The binder covers a surface of the head-tail adaptor protein from Enterobacterales made mostly of strands and loops, where valines, a methionine and a tryptophan lie among charged side chains, most of them positive.

The target sequence: MRAGDLKDRVMLQKPVTSRAASGQQVITFEDVKPVWAKLEPISNRKIREGAQDQIVDTYLITLRPRDDVQKGWRVVTKHLIFTVRSPDRSKRDRLVLTGEADIVDDRTSGKSRA

Our starting minibinder, 75 residues long: GEEDDDEDAGRPLSDDQIEWLFLLKFRNFSARDIRRFRPVFVLHAKRDPRSVNRWFRMSDAELRREMARLAARLQ

Co-folded model of the target and the binder:
Amino acid sequence: MRAGDLKDRVMLQKPVTSRAASGQQVITFEDVKPVWAKLEPISNRKIREGAQDQIVDTYLITLRPRDDVQKGWRVVTKHLIFTVRSPDRSKRDRLVLTGEADIVDDRTSGKSRA
Amino acid sequence: GEEDDDEDAGRPLSDDQIEWLFLLKFRNFSARDIRRFRPVFVLHAKRDPRSVNRWFRMSDAELRREMARLAARLQ
């Protein structure tokens, strides 16, 4: 796999669990390292969550091989933040992640909705 | 340390990638700091892309000190 195949600069983030003053667990994310990645959209689907609909985009995210990325990590890009659903290490020369991003309706900023 | 097992660490960044990395890393900084440090970050990220990885390992306090140091050298 060539460096030119990985065209996007992204940030890897790992989840960190802490406790709020109430004692409730809170998950935050720490920046780990910017890396080069290939981002390939593979599906979108509507997910109903409570009274609201959400659209979830699923991407294949290809990185150089690395052992640290796990389910629950994030891949932060210019346009979307992906939650890692699974790492696939079956290929020796790459790590392929399945990542999901929440997209709330296809709007640009500031535009009102019906 | 500062070892980087990413064989692509020195790979040149585009202007758009540099701007995005700046906005990402400085997301919790004041508007005044953002205006002050943007040109410094952009210039040095372009000259030495490996520095970006080092900056991303820094805390906000460390990063502010580093950017202020680099800014003083531009004057």

However plausible they look, all the structures and binding effects here are predictions, not measurements. Each trial makes changes to the baseline, the best binder so far.

## Trial 1

What's the predicted effect of W20F on binding? Positive. In the binder's first helix, Trp20 lies against target Arg9, Val10, Val76, Thr77 and Lys78. Phenylalanine keeps all but Arg9, and binder Asp6 gains a salt bridge to target Lys33. The smaller, wholly nonpolar ring may suit the two valines better. W20F enters the baseline.

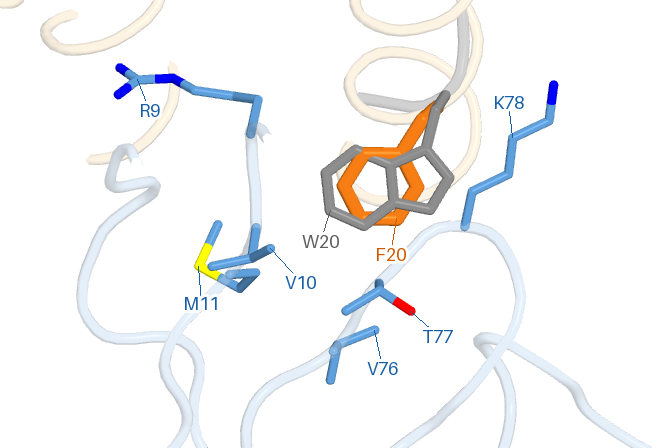
W20F beside target Arg9, Val10, Val76 and Lys78, with the old side chain gray, the new one orange and target residues blue. Only one of the repeated predictions is pictured each time, with dashes for its possible hydrogen bonds; the text follows the consensus of the predictions, so the two can differ.

## Trial 2

How would you describe the impact of E7P on binding? Negligible, the prediction says. Binder Glu7, in a loop, has no lasting partner, whereas proline rests against target Arg64. An added contact need not be an improvement, and the baseline stays put.

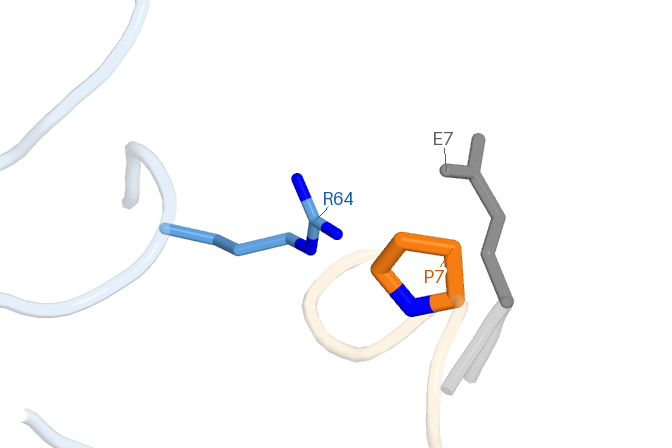
E7P beside target Arg64.

## Trial 3

Does the D8F + R11Q + L24R variant hold the target more tightly? Seemingly not; its predicted grip loosens greatly. In the baseline, binder Asp8 pairs with target Arg64, binder Arg11 hydrogen-bonds to the target backbone, and binder Leu24 touches target Met11. The variant cannot be placed reliably, so we cannot say which interaction fails.

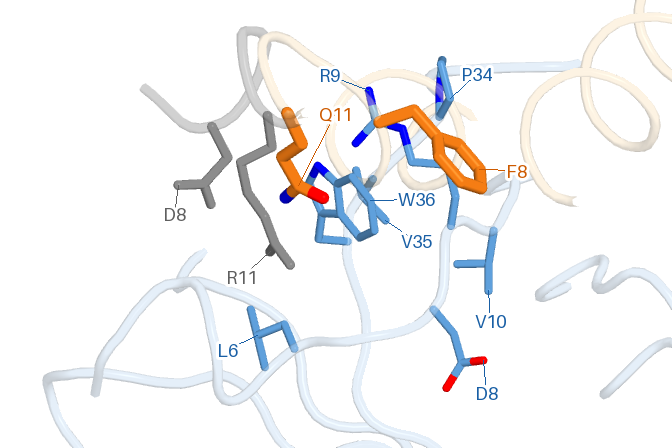
R11Q and D8F laid onto the baseline's pose, near target Leu6, Arg9 and Trp36.

## Trial 4

Would ordering E7P + Q17D + A72R give us a better binder? Yes, a better one is predicted. In the binder's first helix, Asp17 trades glutamine's contacts with target Trp36 and the Lys7 backbone for a salt bridge to target Lys78, which binder Asp16 relinquishes. Binder Pro7 meets target Arg64, while binder Arg72 finds no regular partner.

Since E7P alone was neutral, the new charge pair is a plausible explanation, though Q17D is not isolated. All three changes carry forward.

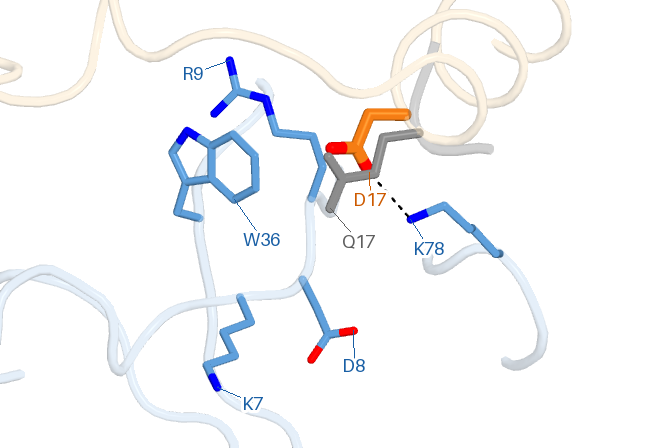
Q17D among target Lys7, Arg9, Trp36 and Lys78.

## Trial 5

Weaker or stronger: the binder with G10D + K25R? Stronger, as modelled. Neither loop position 10 nor helix position 25 steadily touches the target, before or after, so contacts do not explain the gain. Both changes join the baseline.

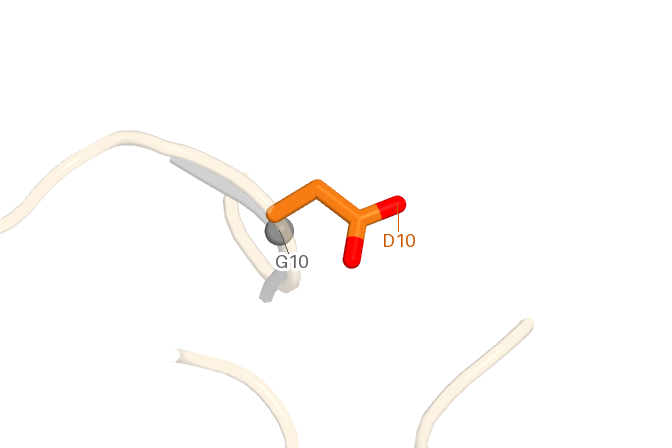
G10D, with no target residue near enough to draw.

## Trial 6

What does D8A + F20I + F56I do to affinity? It lowers predicted affinity sharply. Alanine removes the charge that pairs with target Arg64. The isoleucines replace two binder rings: Phe20 by the target valines, and third-helix Phe56 on target Met11, Asp31 and Pro34. Branched side chains may cover these patches poorly, but no dependable bound structure emerges to show it.

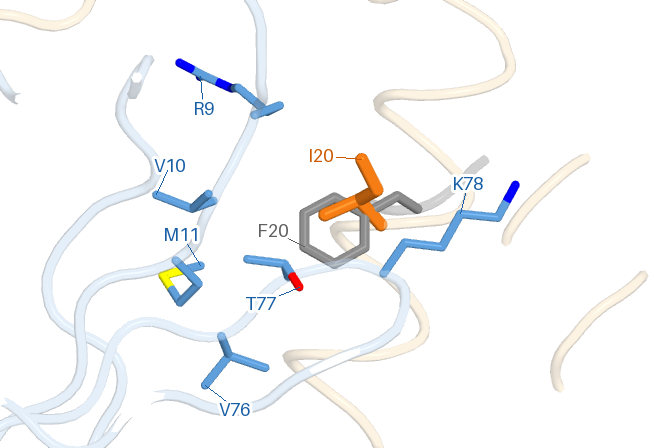
F20I near target Val10, Val76, Thr77 and Lys78.

## Trial 7

What's the expected effect of D8Q on binding? Negative. The binder's loop residue Asp8 touches target Trp36 and forms a salt bridge with target Arg64. Neutral glutamine still reaches the arginine but loses both the bridge and the tryptophan contact, suggesting that a short acidic side chain belongs here.

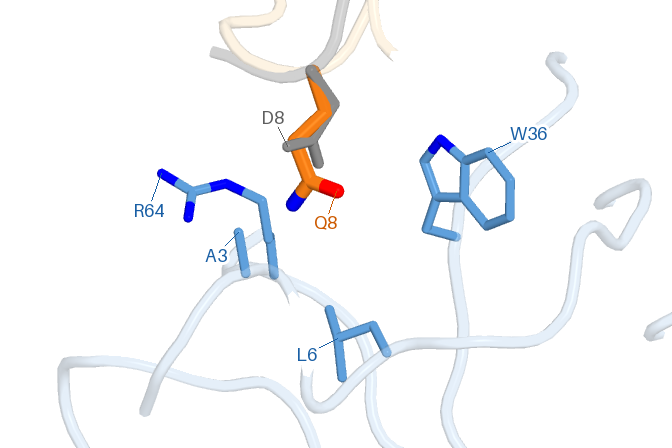
D8Q beside target Trp36 and Arg64.

## Trial 8

How would you describe the impact of P39S on binding? Most likely negligible, by the prediction. Neither proline nor serine at this second-helix position engages the target consistently, which fits the result. The baseline keeps Pro39.

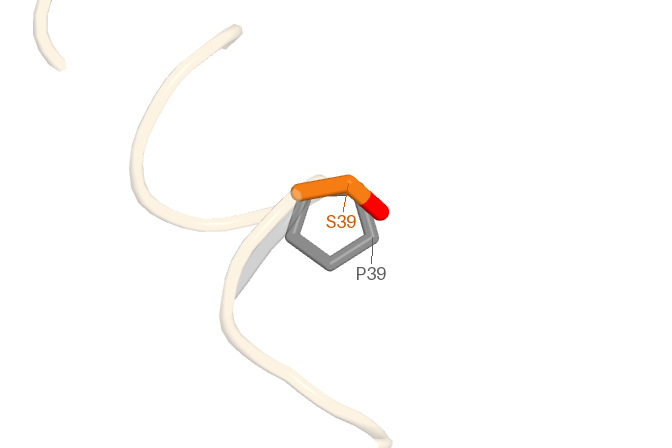
P39S, with no target residue within drawing range.

## Trial 9

Does the R11Q variant hold on more tightly? Seemingly not; its modelled grip is far looser. From the binder's loop, Arg11 hydrogen-bonds to the backbone of target Ala3 and Leu6 and leans on target Trp36. Glutamine keeps the latter two and bonds to target Gly4 instead of Ala3, while binder Asp6 loses its bridge to target Lys33. Arginine's reach and charged, flat tip may matter more than simply having hydrogen bonds.

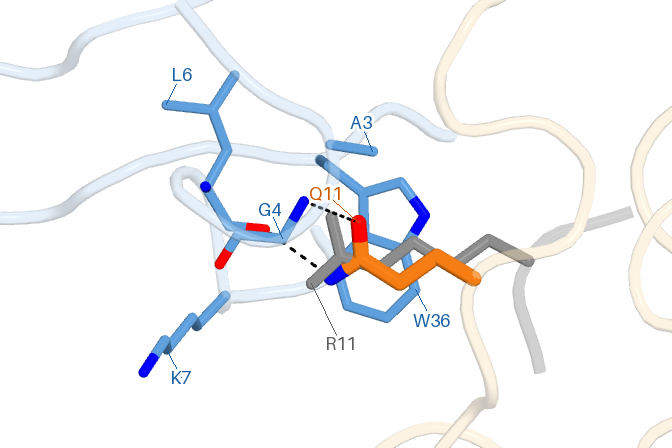
R11Q among target Ala3, Gly4, Leu6 and Trp36.

## Trial 10

Would ordering R11T give us a better binder than we have now? No, we expect a much worse one. Threonine still touches target Trp36 but makes neither of arginine's backbone hydrogen bonds, probably because it is too short.

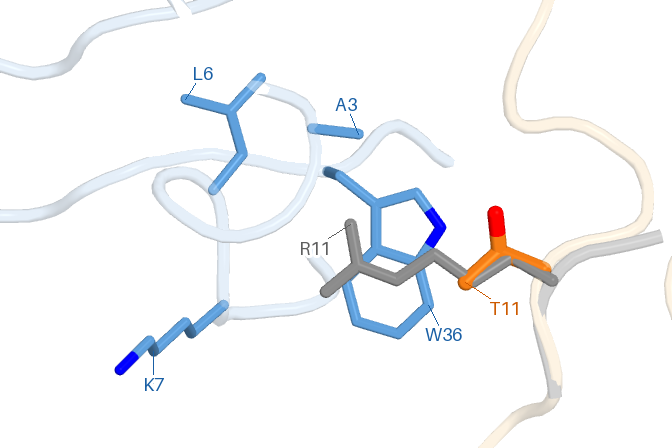
R11T near target Ala3, Leu6 and Trp36.

## Trial 11

Weaker or stronger: the binder with D6G + D8N + F20I? Much weaker, as computed. The binder gives up the acids that pair with target Lys33 and Arg64, along with the ring beside the target valines. Any of these could matter, and the variant's position on the target is too uncertain to read.

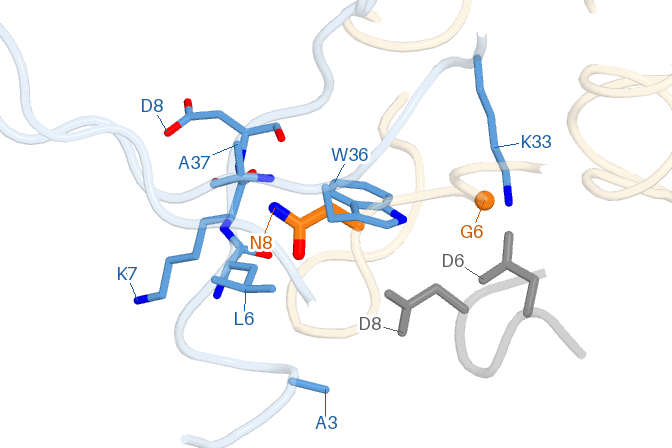
D8N and D6G laid onto the baseline's pose, near target Lys33 and Trp36.

## Trial 12

What does P7V + R11W + R27Y do to affinity? Predicted affinity falls steeply. Valine replaces the proline against target Arg64, bulky tryptophan replaces the arginine that bonds to the target backbone, and tyrosine cannot reproduce binder Arg27's salt bridge to target Asp31. No trustworthy complex results, though the earlier single changes make losing binder Arg11 a reasonable suspect.

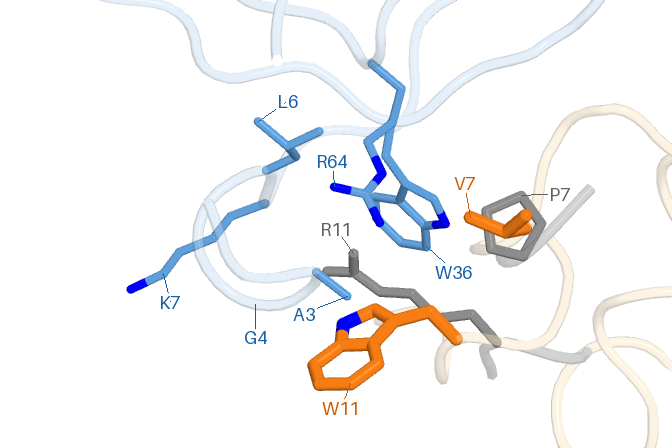
R11W and P7V near target Ala3, Leu6, Trp36 and Arg64.

## Trial 13

What's the computed effect of D17N + P39S + H44A on binding, in brief? Strongly negative. Binder Asn17 stays against target Arg9 and Trp36 but loses the salt bridge to target Lys78, which passes to binder Asp16. Neither second-helix position has a regular target partner. Charge at position 17 may therefore matter, although H44A could also contribute.

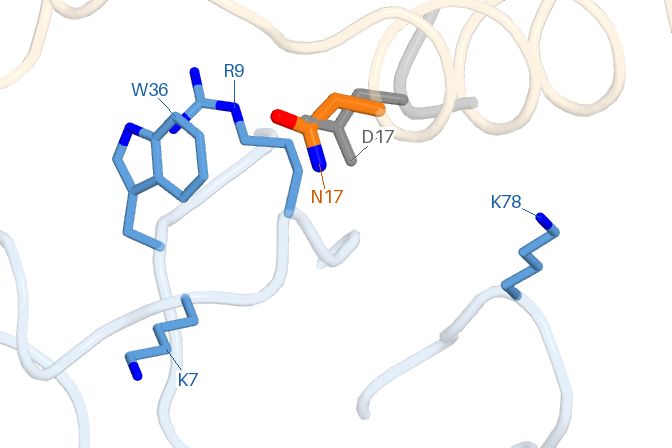
D17N among target Arg9, Trp36 and Lys78.

## Trial 14

How would you describe the impact of P7E + N53F on binding? Very negative, going by the prediction. In the binder's third helix, Asn53 only grazes the target, while phenylalanine settles on target Lys33 and Pro34. However, binder Phe56 loses that proline, and binder Glu7 leaves target Arg64. The new ring may crowd its neighbour, but we cannot separate the two changes.

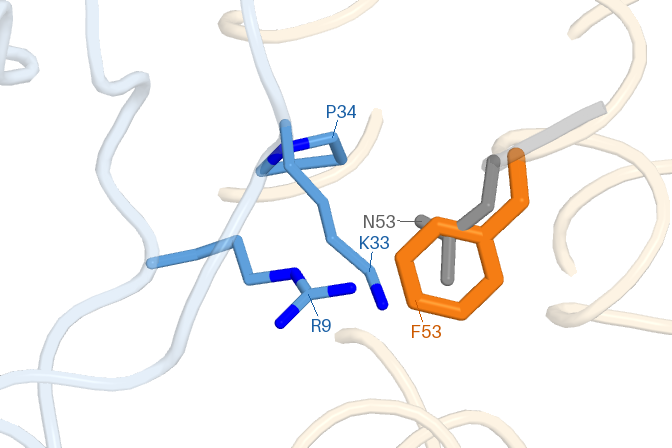
N53F beside target Arg9, Lys33 and Pro34.

## Trial 15

Does D8M + R11A + F56Y tighten the binder's hold? Seemingly not; the predicted hold slackens greatly. Binder Met8 contacts target Ala3 and Trp36 but cannot form the bridge to target Arg64. Binder Ala11 lacks arginine's backbone bonds, and binder Tyr56 loses target Pro34. The loop losses echo those of D8Q and R11T and may account for much of the drop.

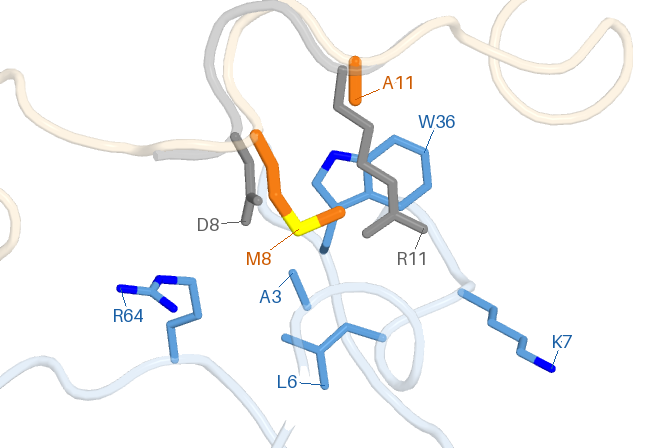
D8M and R11A among target Ala3, Leu6, Trp36 and Arg64.

## Trial 16

Would ordering L21Y get us a better binder? No, an equivalent one is predicted. In the binder's first helix, Leu21 touches target Arg9. Tyrosine adds hydrogen bonds to that arginine and the target's Val10 backbone, and reaches target Pro34. Meanwhile binder Leu13 loses target Trp36, perhaps offsetting the gains. The baseline keeps leucine.

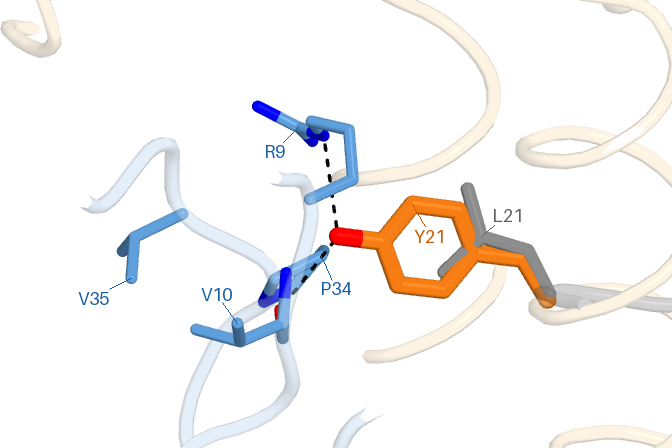
L21Y beside target Arg9, Val10 and Pro34.

## Trial 17

Weaker or stronger: the binder with D6E + D8A + F56Y? Far weaker, in the prediction. Binder Glu6 keeps its charge yet loses the bridge to target Lys33, so length may count too. Binder Ala8 makes a backbone hydrogen bond with target Trp36 but forfeits target Arg64, and binder Tyr56 again misses target Pro34. No one change can take the blame.

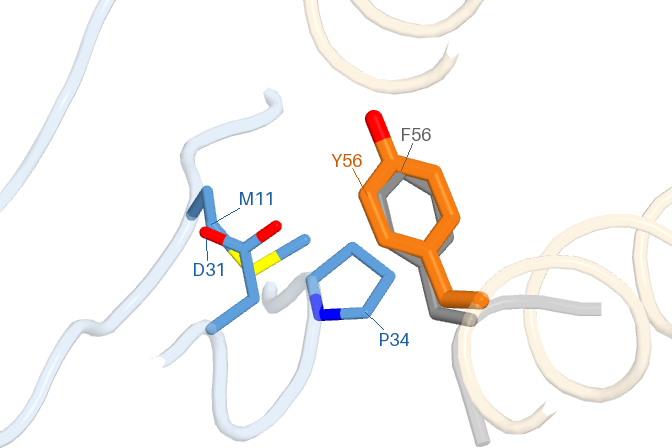
F56Y beside target Met11, Asp31 and Pro34.

## Trial 18

What does F20G + F56M do to affinity? It greatly lowers the computed affinity. Binder Gly20 leaves the target valines uncovered and may loosen its own helix, while binder Met56 keeps target Met11 and Pro34 but loses Asp31. Binder Asp17 also loses its bridge to target Lys78 and sits near the like-charged target Asp8. Lost packing and repulsion may both contribute.

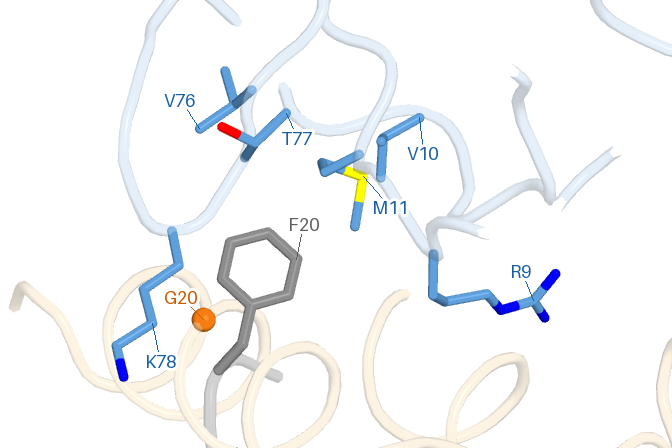
F20G near target Val10, Val76, Thr77 and Lys78.

## Trial 19

What's the modelled effect of P7E + R64H on binding? Negative. Binder Glu7 only brushes target Arg64, where proline sat against it, and the bridge to target Lys33 shifts from binder Asp6 to Asp5. The binder's own position 64, in its fourth helix, has no stable target contact either way. Proline may help organize the loop, but it was neutral alone earlier, so R64H could be responsible.

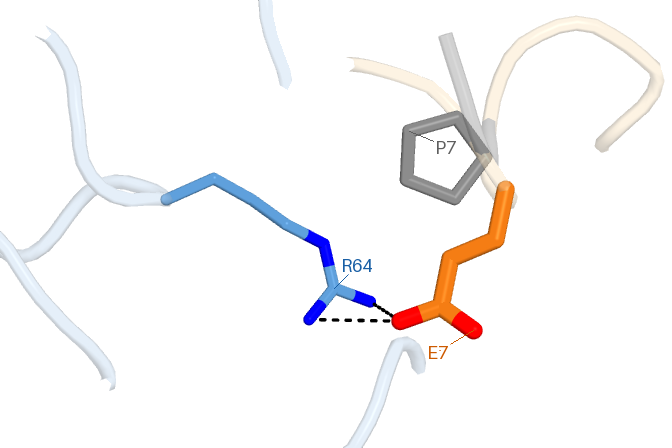
P7E beside target Arg64.

## What does this target want?

The best design is the baseline from trial 5, carrying E7P + G10D + Q17D + W20F + K25R + A72R. It is predicted to bind far better than the start, with a confidently modelled interface.

Its sequence: GEEDDDPDADRPLSDDDIEFLFLLRFRNFSARDIRRFRPVFVLHAKRDPRSVNRWFRMSDAELRREMARLARRLQ

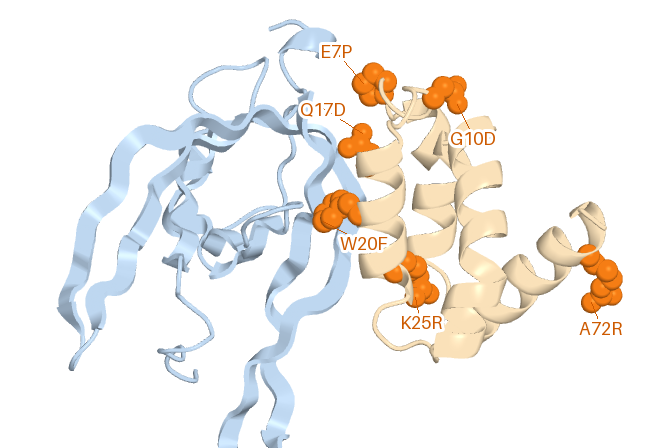
The final complex, with the target pale blue, the binder pale orange and side chains that differ from the start as orange spheres.

The predictions most clearly favor two residues in the binder's loop: arginine at 11, reaching the backbone of target Ala3 and Leu6, and aspartate at 8, pairing with target Arg64. Both also touch target Trp36. At binder position 20, they prefer phenylalanine to tryptophan against target Val10 and Val76.

Combined changes give more tentative support to binder Asp17 opposite target Lys78, binder Asp6 opposite target Lys33, and binder Phe56 over target Met11 and Pro34. Binder Pro7, Asp16, Arg27 and the leucines at 13, 21 and 24 complete the interface, with tyrosine tolerated at 21.

The predictions argue against replacing binder Arg11, neutralizing the paired acids, or exchanging the two phenylalanines for nonaromatic residues. They favor keeping these well-placed charges and rings over adding contacts for their own sake.